Glu64 of the flagellar assembly factor FliW from Brevibacillus is an acidic loop residue on which all three binding loops (CDRs) of the starting nanobody converge. Nearby, the binder's CDR2 reaches target Lys72 and pairs with the backbone from Gly80 to Leu83. The structures and binding effects described here may be plausible, but all are computed and none is measured.

Target sequence: MTQSQAIQSMELSFPDGVPGFPQLSRFQMTQEEAGQPFFSLKSLEDEQVGFWMIDPFPFFPQYEFTLAEAVKKQLQIEEGTPLSVRTVITVRNEGDVTVNLKAPIIINEEKALAKQVILNDENYGIRQPLFQRPKAASE

Starting nanobody: EVQLVESGGGLVQTGDSLRLSCAASGSISNAYSVAWFRQAPGKQRELVARVLDKVALIYADFAKVRFTISRDTAKQTVYLQMSSLRPEDTAVYYCAVRLNGKRYWGQGTQVTVSS

Backbone model:
Amino acid sequence: MTQSQAIQSMELSFPDGVPGFPQLSRFQMTQEEAGQPFFSLKSLEDEQVGFWMIDPFPFFPQYEFTLAEAVKKQLQIEEGTPLSVRTVITVRNEGDVTVNLKAPIIINEEKALAKQVILNDENYGIRQPLFQRPKAASE
Amino acid sequence: EVQLVESGGGLVQTGDSLRLSCAASGSISNAYSVAWFRQAPGKQRELVARVLDKVALIYADFAKVRFTISRDTAKQTVYLQMSSLRPEDTAVYYCAVRLNGKRYWGQGTQVTVSS
Repeated sequence: MTQSQAIQSMELSFPDGVPGFPQLSRFQMTQEEAGQPFFSLKSLEDEQVGFWMIDPFPFFPQYEFTLAEAVKKQLQIEEGTPLSVRTVITVRNEGDVTVNLKAPIIINEEKALAKQVILNDENYGIRQPLFQRPKAASE
Repeated sequence: EVQLVESGGGLVQTGDSLRLSCAASGSISNAYSVAWFRQAPGKQRELVARVLDKVALIYADFAKVRFTISRDTAKQTVYLQMSSLRPEDTAVYYCAVRLNGKRYWGQGTQVTVSS
């Protein structure tokens, strides 16, 4: 038996698809390296659709938001339901990685249900730098 | 303003269970978020578990199966139940709450897990 660094994969159902791809409902999420907060999300229905994601909490420990009641119902979230949160990243070059904190993917892993949710909080942007750029010389 | 005091830490063996408590000096019933963080020597502080929007539980991957966060609103207390402890769980554990737009931290309680 071969042991691989990308050994944690699961299929997720997105009943409403994702923004931009409302008809794609089946995705495979894979942790790319054990113990690391980096994930891929790949459509099982269109090989050209995929996203890189992170667990945001190691990078943004204070990231938090409310969930609309419709989202809780759709994802079968009740009091005490454990959730996973993933955020899509965009890599333009090494060291230039941005995170979409405005649109987290909320996952009920026990039910294998997920939804990308658009937050109403003005504090979260779609291109939040993952790594802090060096500040220009201050006065 | 609220003060948070963690307790329940200590020295335990691999496989043991431990329950941490975080007592608040005032009401945290309206806290938007209550959480446990931990910091091992030489490492950055990391999220362990959070109750978000009073209902949703978010766990770090290492904690998903073995740890449970809860709160007792009547006692103004937040708990972290830890089971199947391992040496890599050794850290100072901190509770945090977000209340009225401000985040409050406790002073921490040490958990040490021997092999």

Numbering is sequential along each chain, not an antibody scheme. Every change is made in the binder, on the best design so far.

## Round 1: R50K

Arg50 in CDR2 hydrogen-bonds to the backbone of target Pro61 and Tyr63. With R50K, the binder is predicted to outperform the starting design, and the change is kept. Lysine retains the Tyr63 bond and trades the other for a salt bridge with target Glu64, which probably explains the gain.

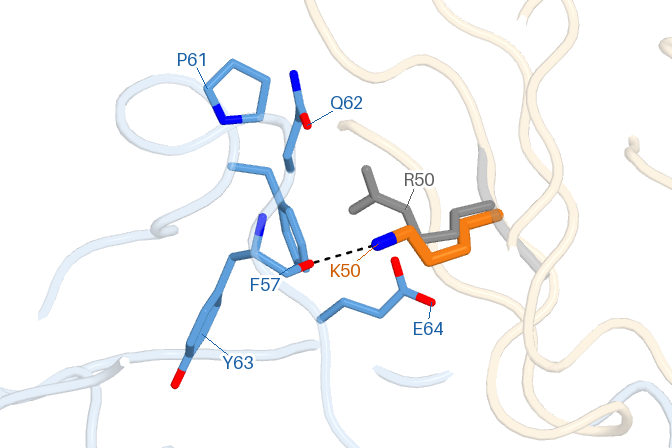
R50K beside target Pro61, Tyr63 and Glu64, with the old side chain gray, the new one orange and target residues blue. These views use one predicted model apiece and draw its polar contacts as dashes; the text goes by what most predictions agree on, which may be fewer bonds.

## Round 2: Y32K and L52G

Tyr32 in CDR1 rests on target Thr66, and Leu52 in CDR2 on target Phe65. Together, Y32K and L52G are predicted to reduce affinity sharply, and no reliable complex emerges. Losing leucine's hydrophobic contact is a plausible cause, but the lysine could also be responsible.

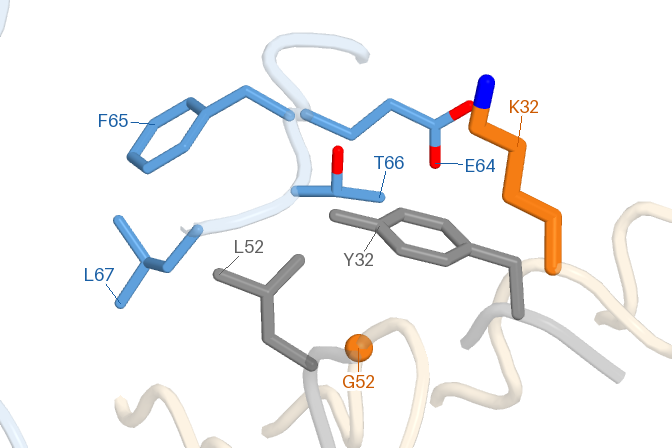
Y32K and L52G near target Phe65 and Thr66.

## Round 3: L57M

Leu57 in CDR2 lies against target Gly80 and Thr81, with backbone bonds to Thr81 and Leu83. Predicted binding under L57M is impaired. Methionine keeps the backbone bonds but loses the packing on Thr81, hinting that leucine's shape fits better.

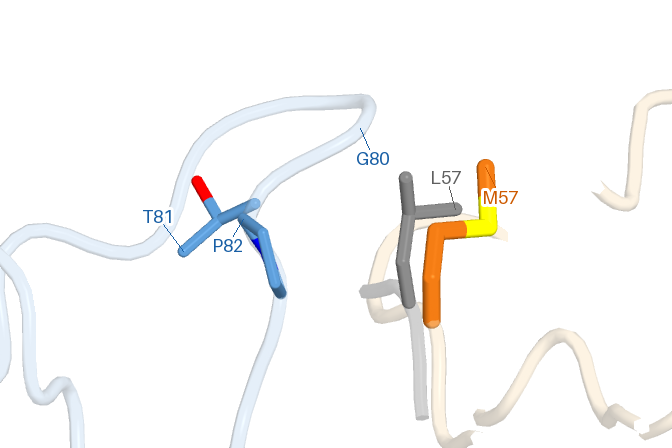
L57M beside target Gly80, Thr81 and Pro82.

## Round 4: Y32E

The binder's Tyr32 touches target Thr66. Swapped in, Y32E greatly boosts predicted binding and is carried forward. Glutamate still touches Thr66, and binder Arg103 gains a hydrogen bond to the backbone of target Gln62. The aromatic ring appears dispensable, but these contacts do not explain so large a gain.

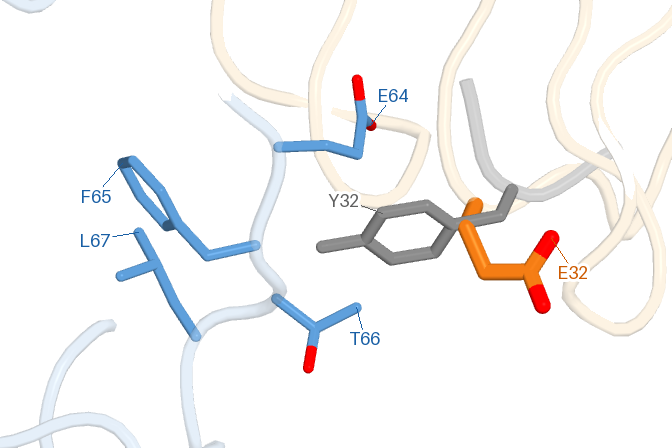
Y32E near target Phe65, Thr66 and Leu67.

## Round 5: K54G and A56G

In CDR2, Lys54 has no lasting target contact, while Ala56 sits against target Leu83. The variant with K54G and A56G wins on predicted affinity and becomes the best design so far. The glycines only graze the target, but Val55 between them now also reaches target Ile77 and Glu78. Added flexibility may let the loop settle closer, though neither change can be credited alone.

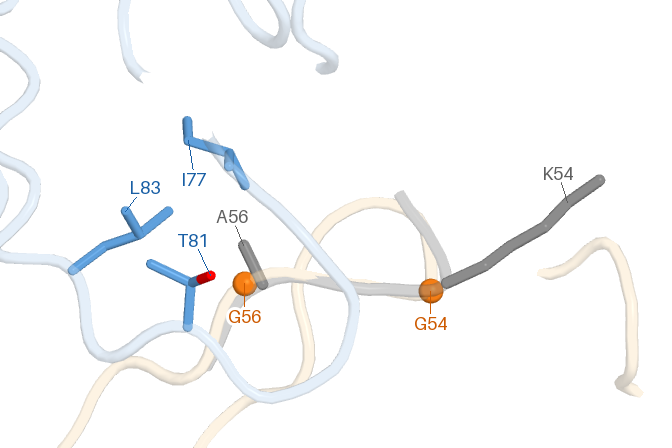
K54G and A56G near target Ile77, Thr81 and Leu83.

## Round 6: L52V and D53L

Binder Leu52 contacts target Phe65 and Leu67. Its neighbor Asp53 touches target Thr66, bonds to the Leu67 backbone and forms a salt bridge with Lys72. With L52V and D53L, the binder is predicted to fall far below the best design so far, and its placement is uncertain. Valine has less reach and leucine cannot replace aspartate's polar bonds, so either could be at fault.

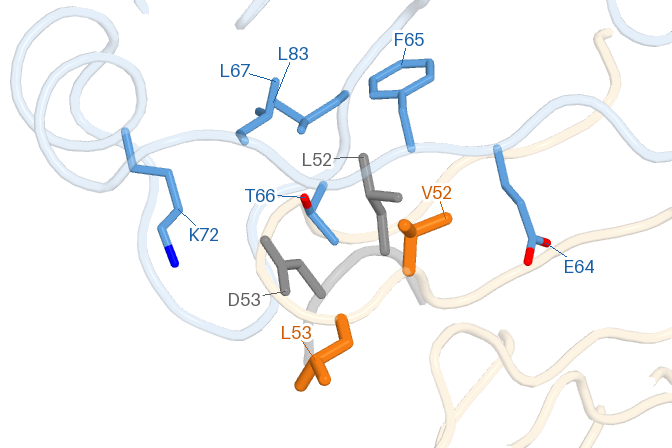
L52V and D53L near target Phe65, Leu67 and Lys72.

## Round 7: L57M

L57M returns, now in the glycine-containing loop, where Leu57 touches target Gly80 and bonds to the Thr81 and Leu83 backbone. It is again predicted to reduce affinity. This time methionine keeps those contacts and adds packing on Thr81, so lost contact cannot be the general explanation. Its greater flexibility may carry a cost.

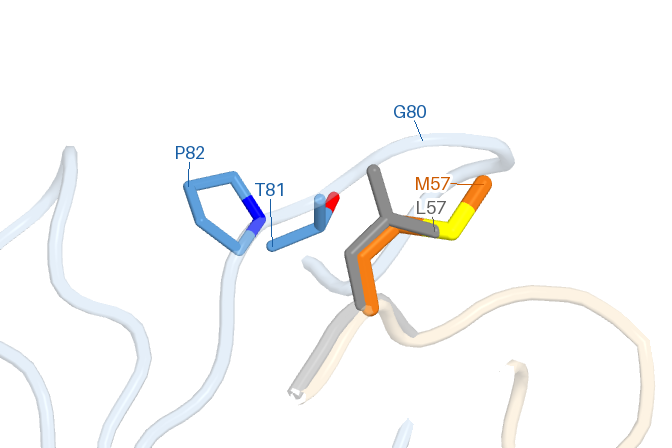
L57M against target Gly80, Thr81 and Pro82.

## Round 8: G56I

Binder Gly56 only brushes target Thr81 and Leu83. Modelled binding under G56I is severely impaired. Isoleucine packs against target Leu67 and Leu83, but binder Leu52 and Asp53 lose their hold on Leu67, and Glu32 leaves target Thr66. The bulk probably displaces more useful contacts than it adds.

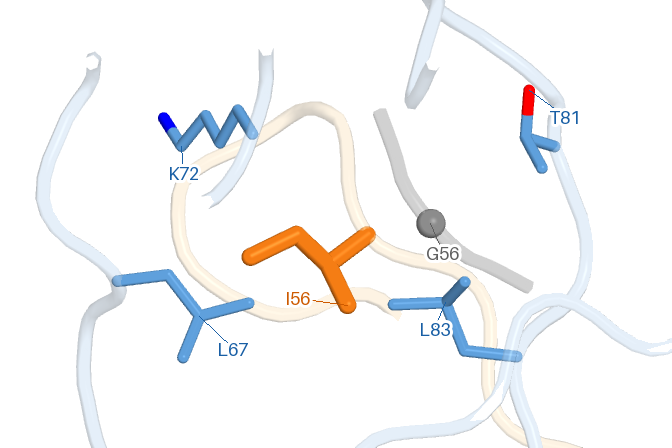
G56I near target Leu67, Thr81 and Leu83.

## Round 9: R98Y and R103E

In CDR3, Arg98 leans on target Glu64, while Arg103 forms a salt bridge with it and hydrogen-bonds to target Gln62. Introducing R98Y and R103E weakens predicted binding. Tyrosine still touches Glu64, but glutamate hardly reaches Gln62. An acid near Glu64 may be repelled, although the tyrosine's share is unknown.

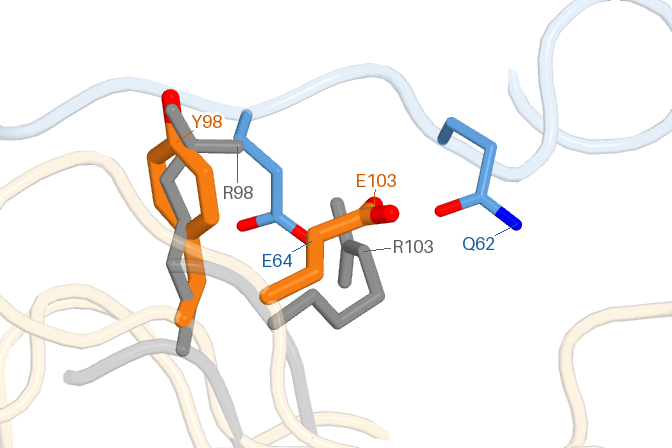
R98Y and R103E beside target Gln62 and Glu64.

## Round 10: K50S

Binder Lys50 links the target's Tyr63 backbone and Glu64 side chain. The K50S variant loses heavily on predicted affinity and yields no dependable pose. Serine is uncharged and probably too short to make either link.

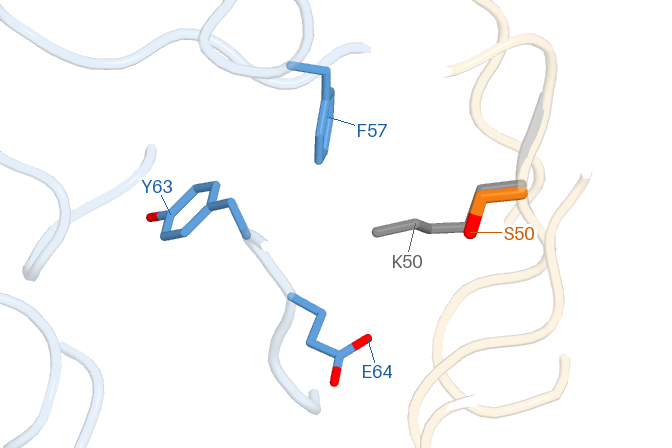
K50S near target Phe57, Tyr63 and Glu64.

## Round 11: V55F

Val55 in CDR2 nestles among target Lys72, Ile77, Glu78 and Glu79, with a backbone bond to Gly80. With V55F, the binder is predicted to underperform the best design so far by a wide margin. Phenylalanine keeps the backbone bond but loses Ile77, suggesting that the ring is too large to sit as valine does.

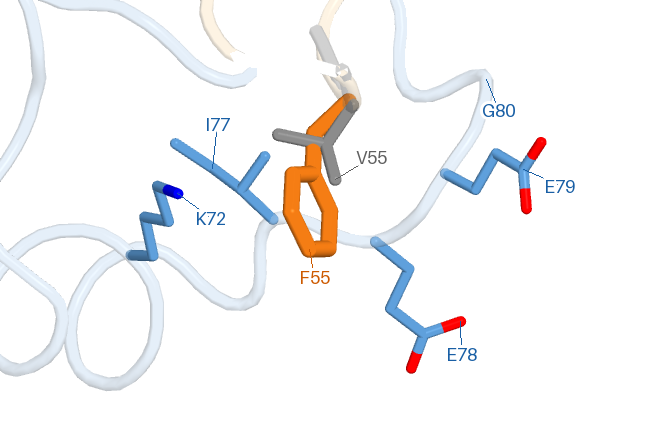
V55F among target Lys72, Ile77, Glu78 and Glu79.

## Round 12: S33P

Ser33 in CDR1 hydrogen-bonds to target Glu64. S33P is predicted to cut affinity steeply. Proline touches Glu64 but cannot donate a hydrogen bond, and binder Lys50 loses its salt bridge there, although Arg98 gains one. Serine may hold Glu64 in position for the lysine.

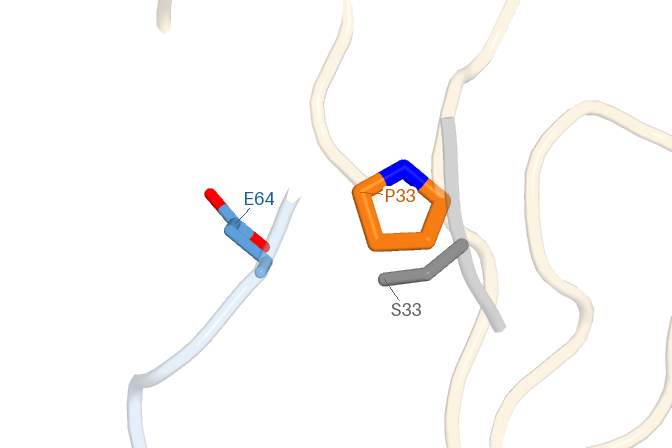
S33P beside target Glu64.

## Round 13: L57P

The backbone of binder Leu57 pairs with target Thr81 and Leu83. Computed binding under L57P is greatly impaired. The Thr81 bond disappears and the pose shifts, with several contacts on target Thr66 and Leu67 lost. Proline lacks the amide hydrogen needed for this strand-like pairing, a likely cause.

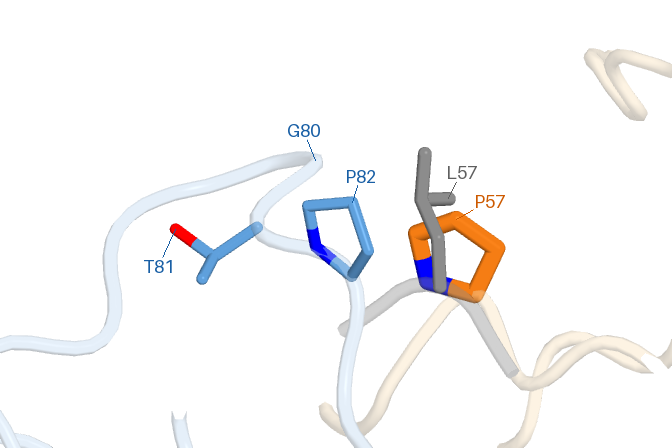
L57P beside target Gly80, Thr81 and Pro82.

## Round 14: S33R and K50F

Binder Ser33 and Lys50 both engage target Glu64, and the lysine also bonds to the Tyr63 backbone. Swapping in S33R and K50F badly damages predicted binding, leaving no trustworthy model of the complex. Phenylalanine cannot make lysine's polar bonds and arginine may crowd serine's place, but their effects cannot be separated.

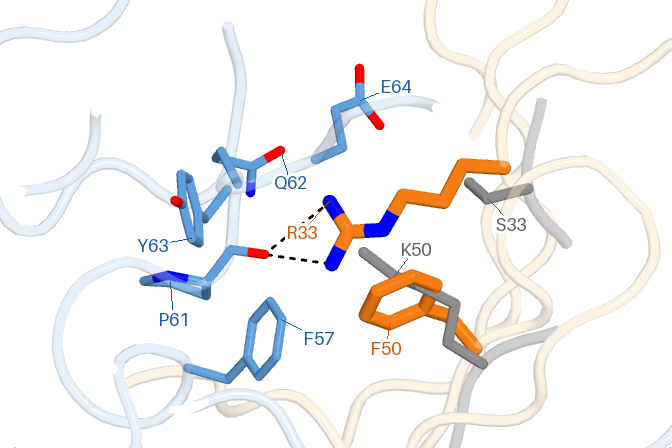
S33R and K50F near target Tyr63 and Glu64.

## Round 15: R103K

Binder Arg103 bonds to both the backbone and side chain of target Gln62 and pairs with Glu64. The R103K variant roughly ties on predicted affinity and is not adopted. Lysine keeps the salt bridge and the side-chain bond, so arginine's extra contacts seem to add little.

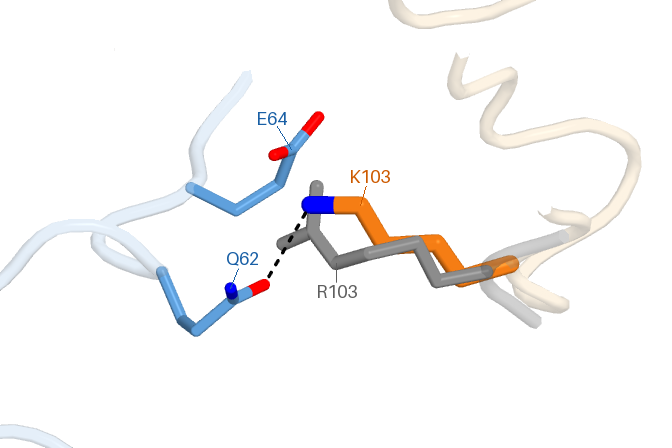
R103K beside target Gln62 and Glu64.

## Round 16: R98H and R103T

Binder Arg98 touches target Glu64, and Arg103 engages both Gln62 and Glu64. With R98H and R103T, the binder is predicted to perform like the best design so far, which stays in place. Histidine still touches Glu64, while threonine makes no persistent contact. The CDR3 salt bridge thus looks dispensable, and round 9 more likely reflects the residues introduced than the arginines removed.

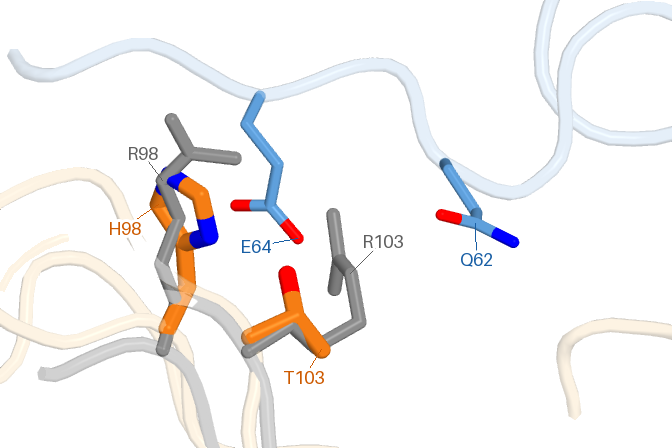
R98H and R103T near target Gln62 and Glu64.

## Round 17: L57F

Binder Leu57 lies on target Gly80 and pairs with the Thr81 and Leu83 backbone. L57F is predicted to lower affinity greatly. All those contacts survive, and binder Ile58 gains one with Leu83, so the contacts do not account for the loss.

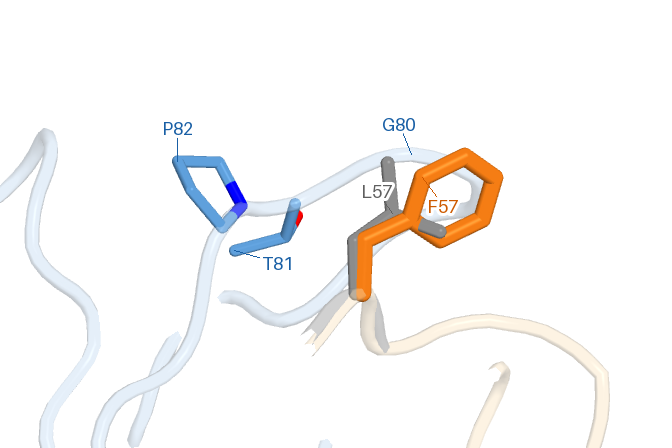
L57F beside target Gly80, Thr81 and Pro82.

## What the target wants

The best design overall comes from round 5 and carries Y32E, R50K, K54G and A56G. It is predicted to bind far better than the start, with a confidently modelled interface.

Final nanobody: EVQLVESGGGLVQTGDSLRLSCAASGSISNAESVAWFRQAPGKQRELVAKVLDGVGLIYADFAKVRFTISRDTAKQTVYLQMSSLRPEDTAVYYCAVRLNGKRYWGQGTQVTVSS

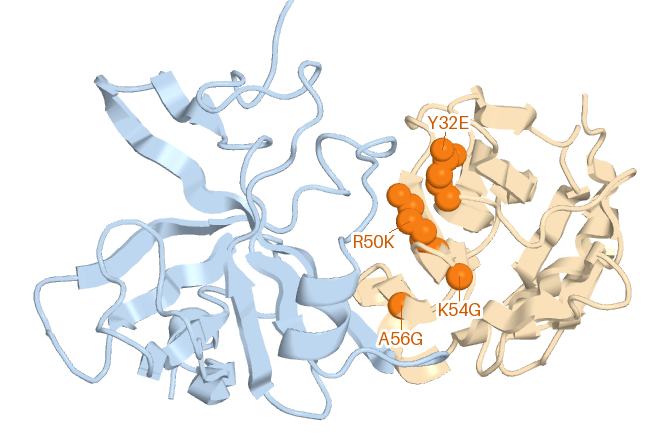
The whole final complex, with the target pale blue, the binder pale orange and side chains that differ from the start as orange spheres.

The predictions favor meeting target Glu64 with lysine at binder position 50 and a small hydrogen-bond donor, serine, at 33. Glutamate is preferred over tyrosine at 32. CDR2 carries much of the remaining interface: Leu52 against target Phe65 and Leu67, Asp53 paired with target Lys72, a compact Val55 flanked by glycines, and Leu57 with its backbone bonded to the target strand. The evidence for binder positions 52, 53 and 54 comes only from paired changes. Framework contacts with target Phe57, Pro61 and Glu109 persist but are untested.

CDR3 appears more tolerant, though Tyr98 with Glu103 is disfavored. The predictions also argue against bulk at binder positions 55 and 56, proline at 33 or 57, methionine or phenylalanine at 57, and removing the long, positively charged side chain at 50.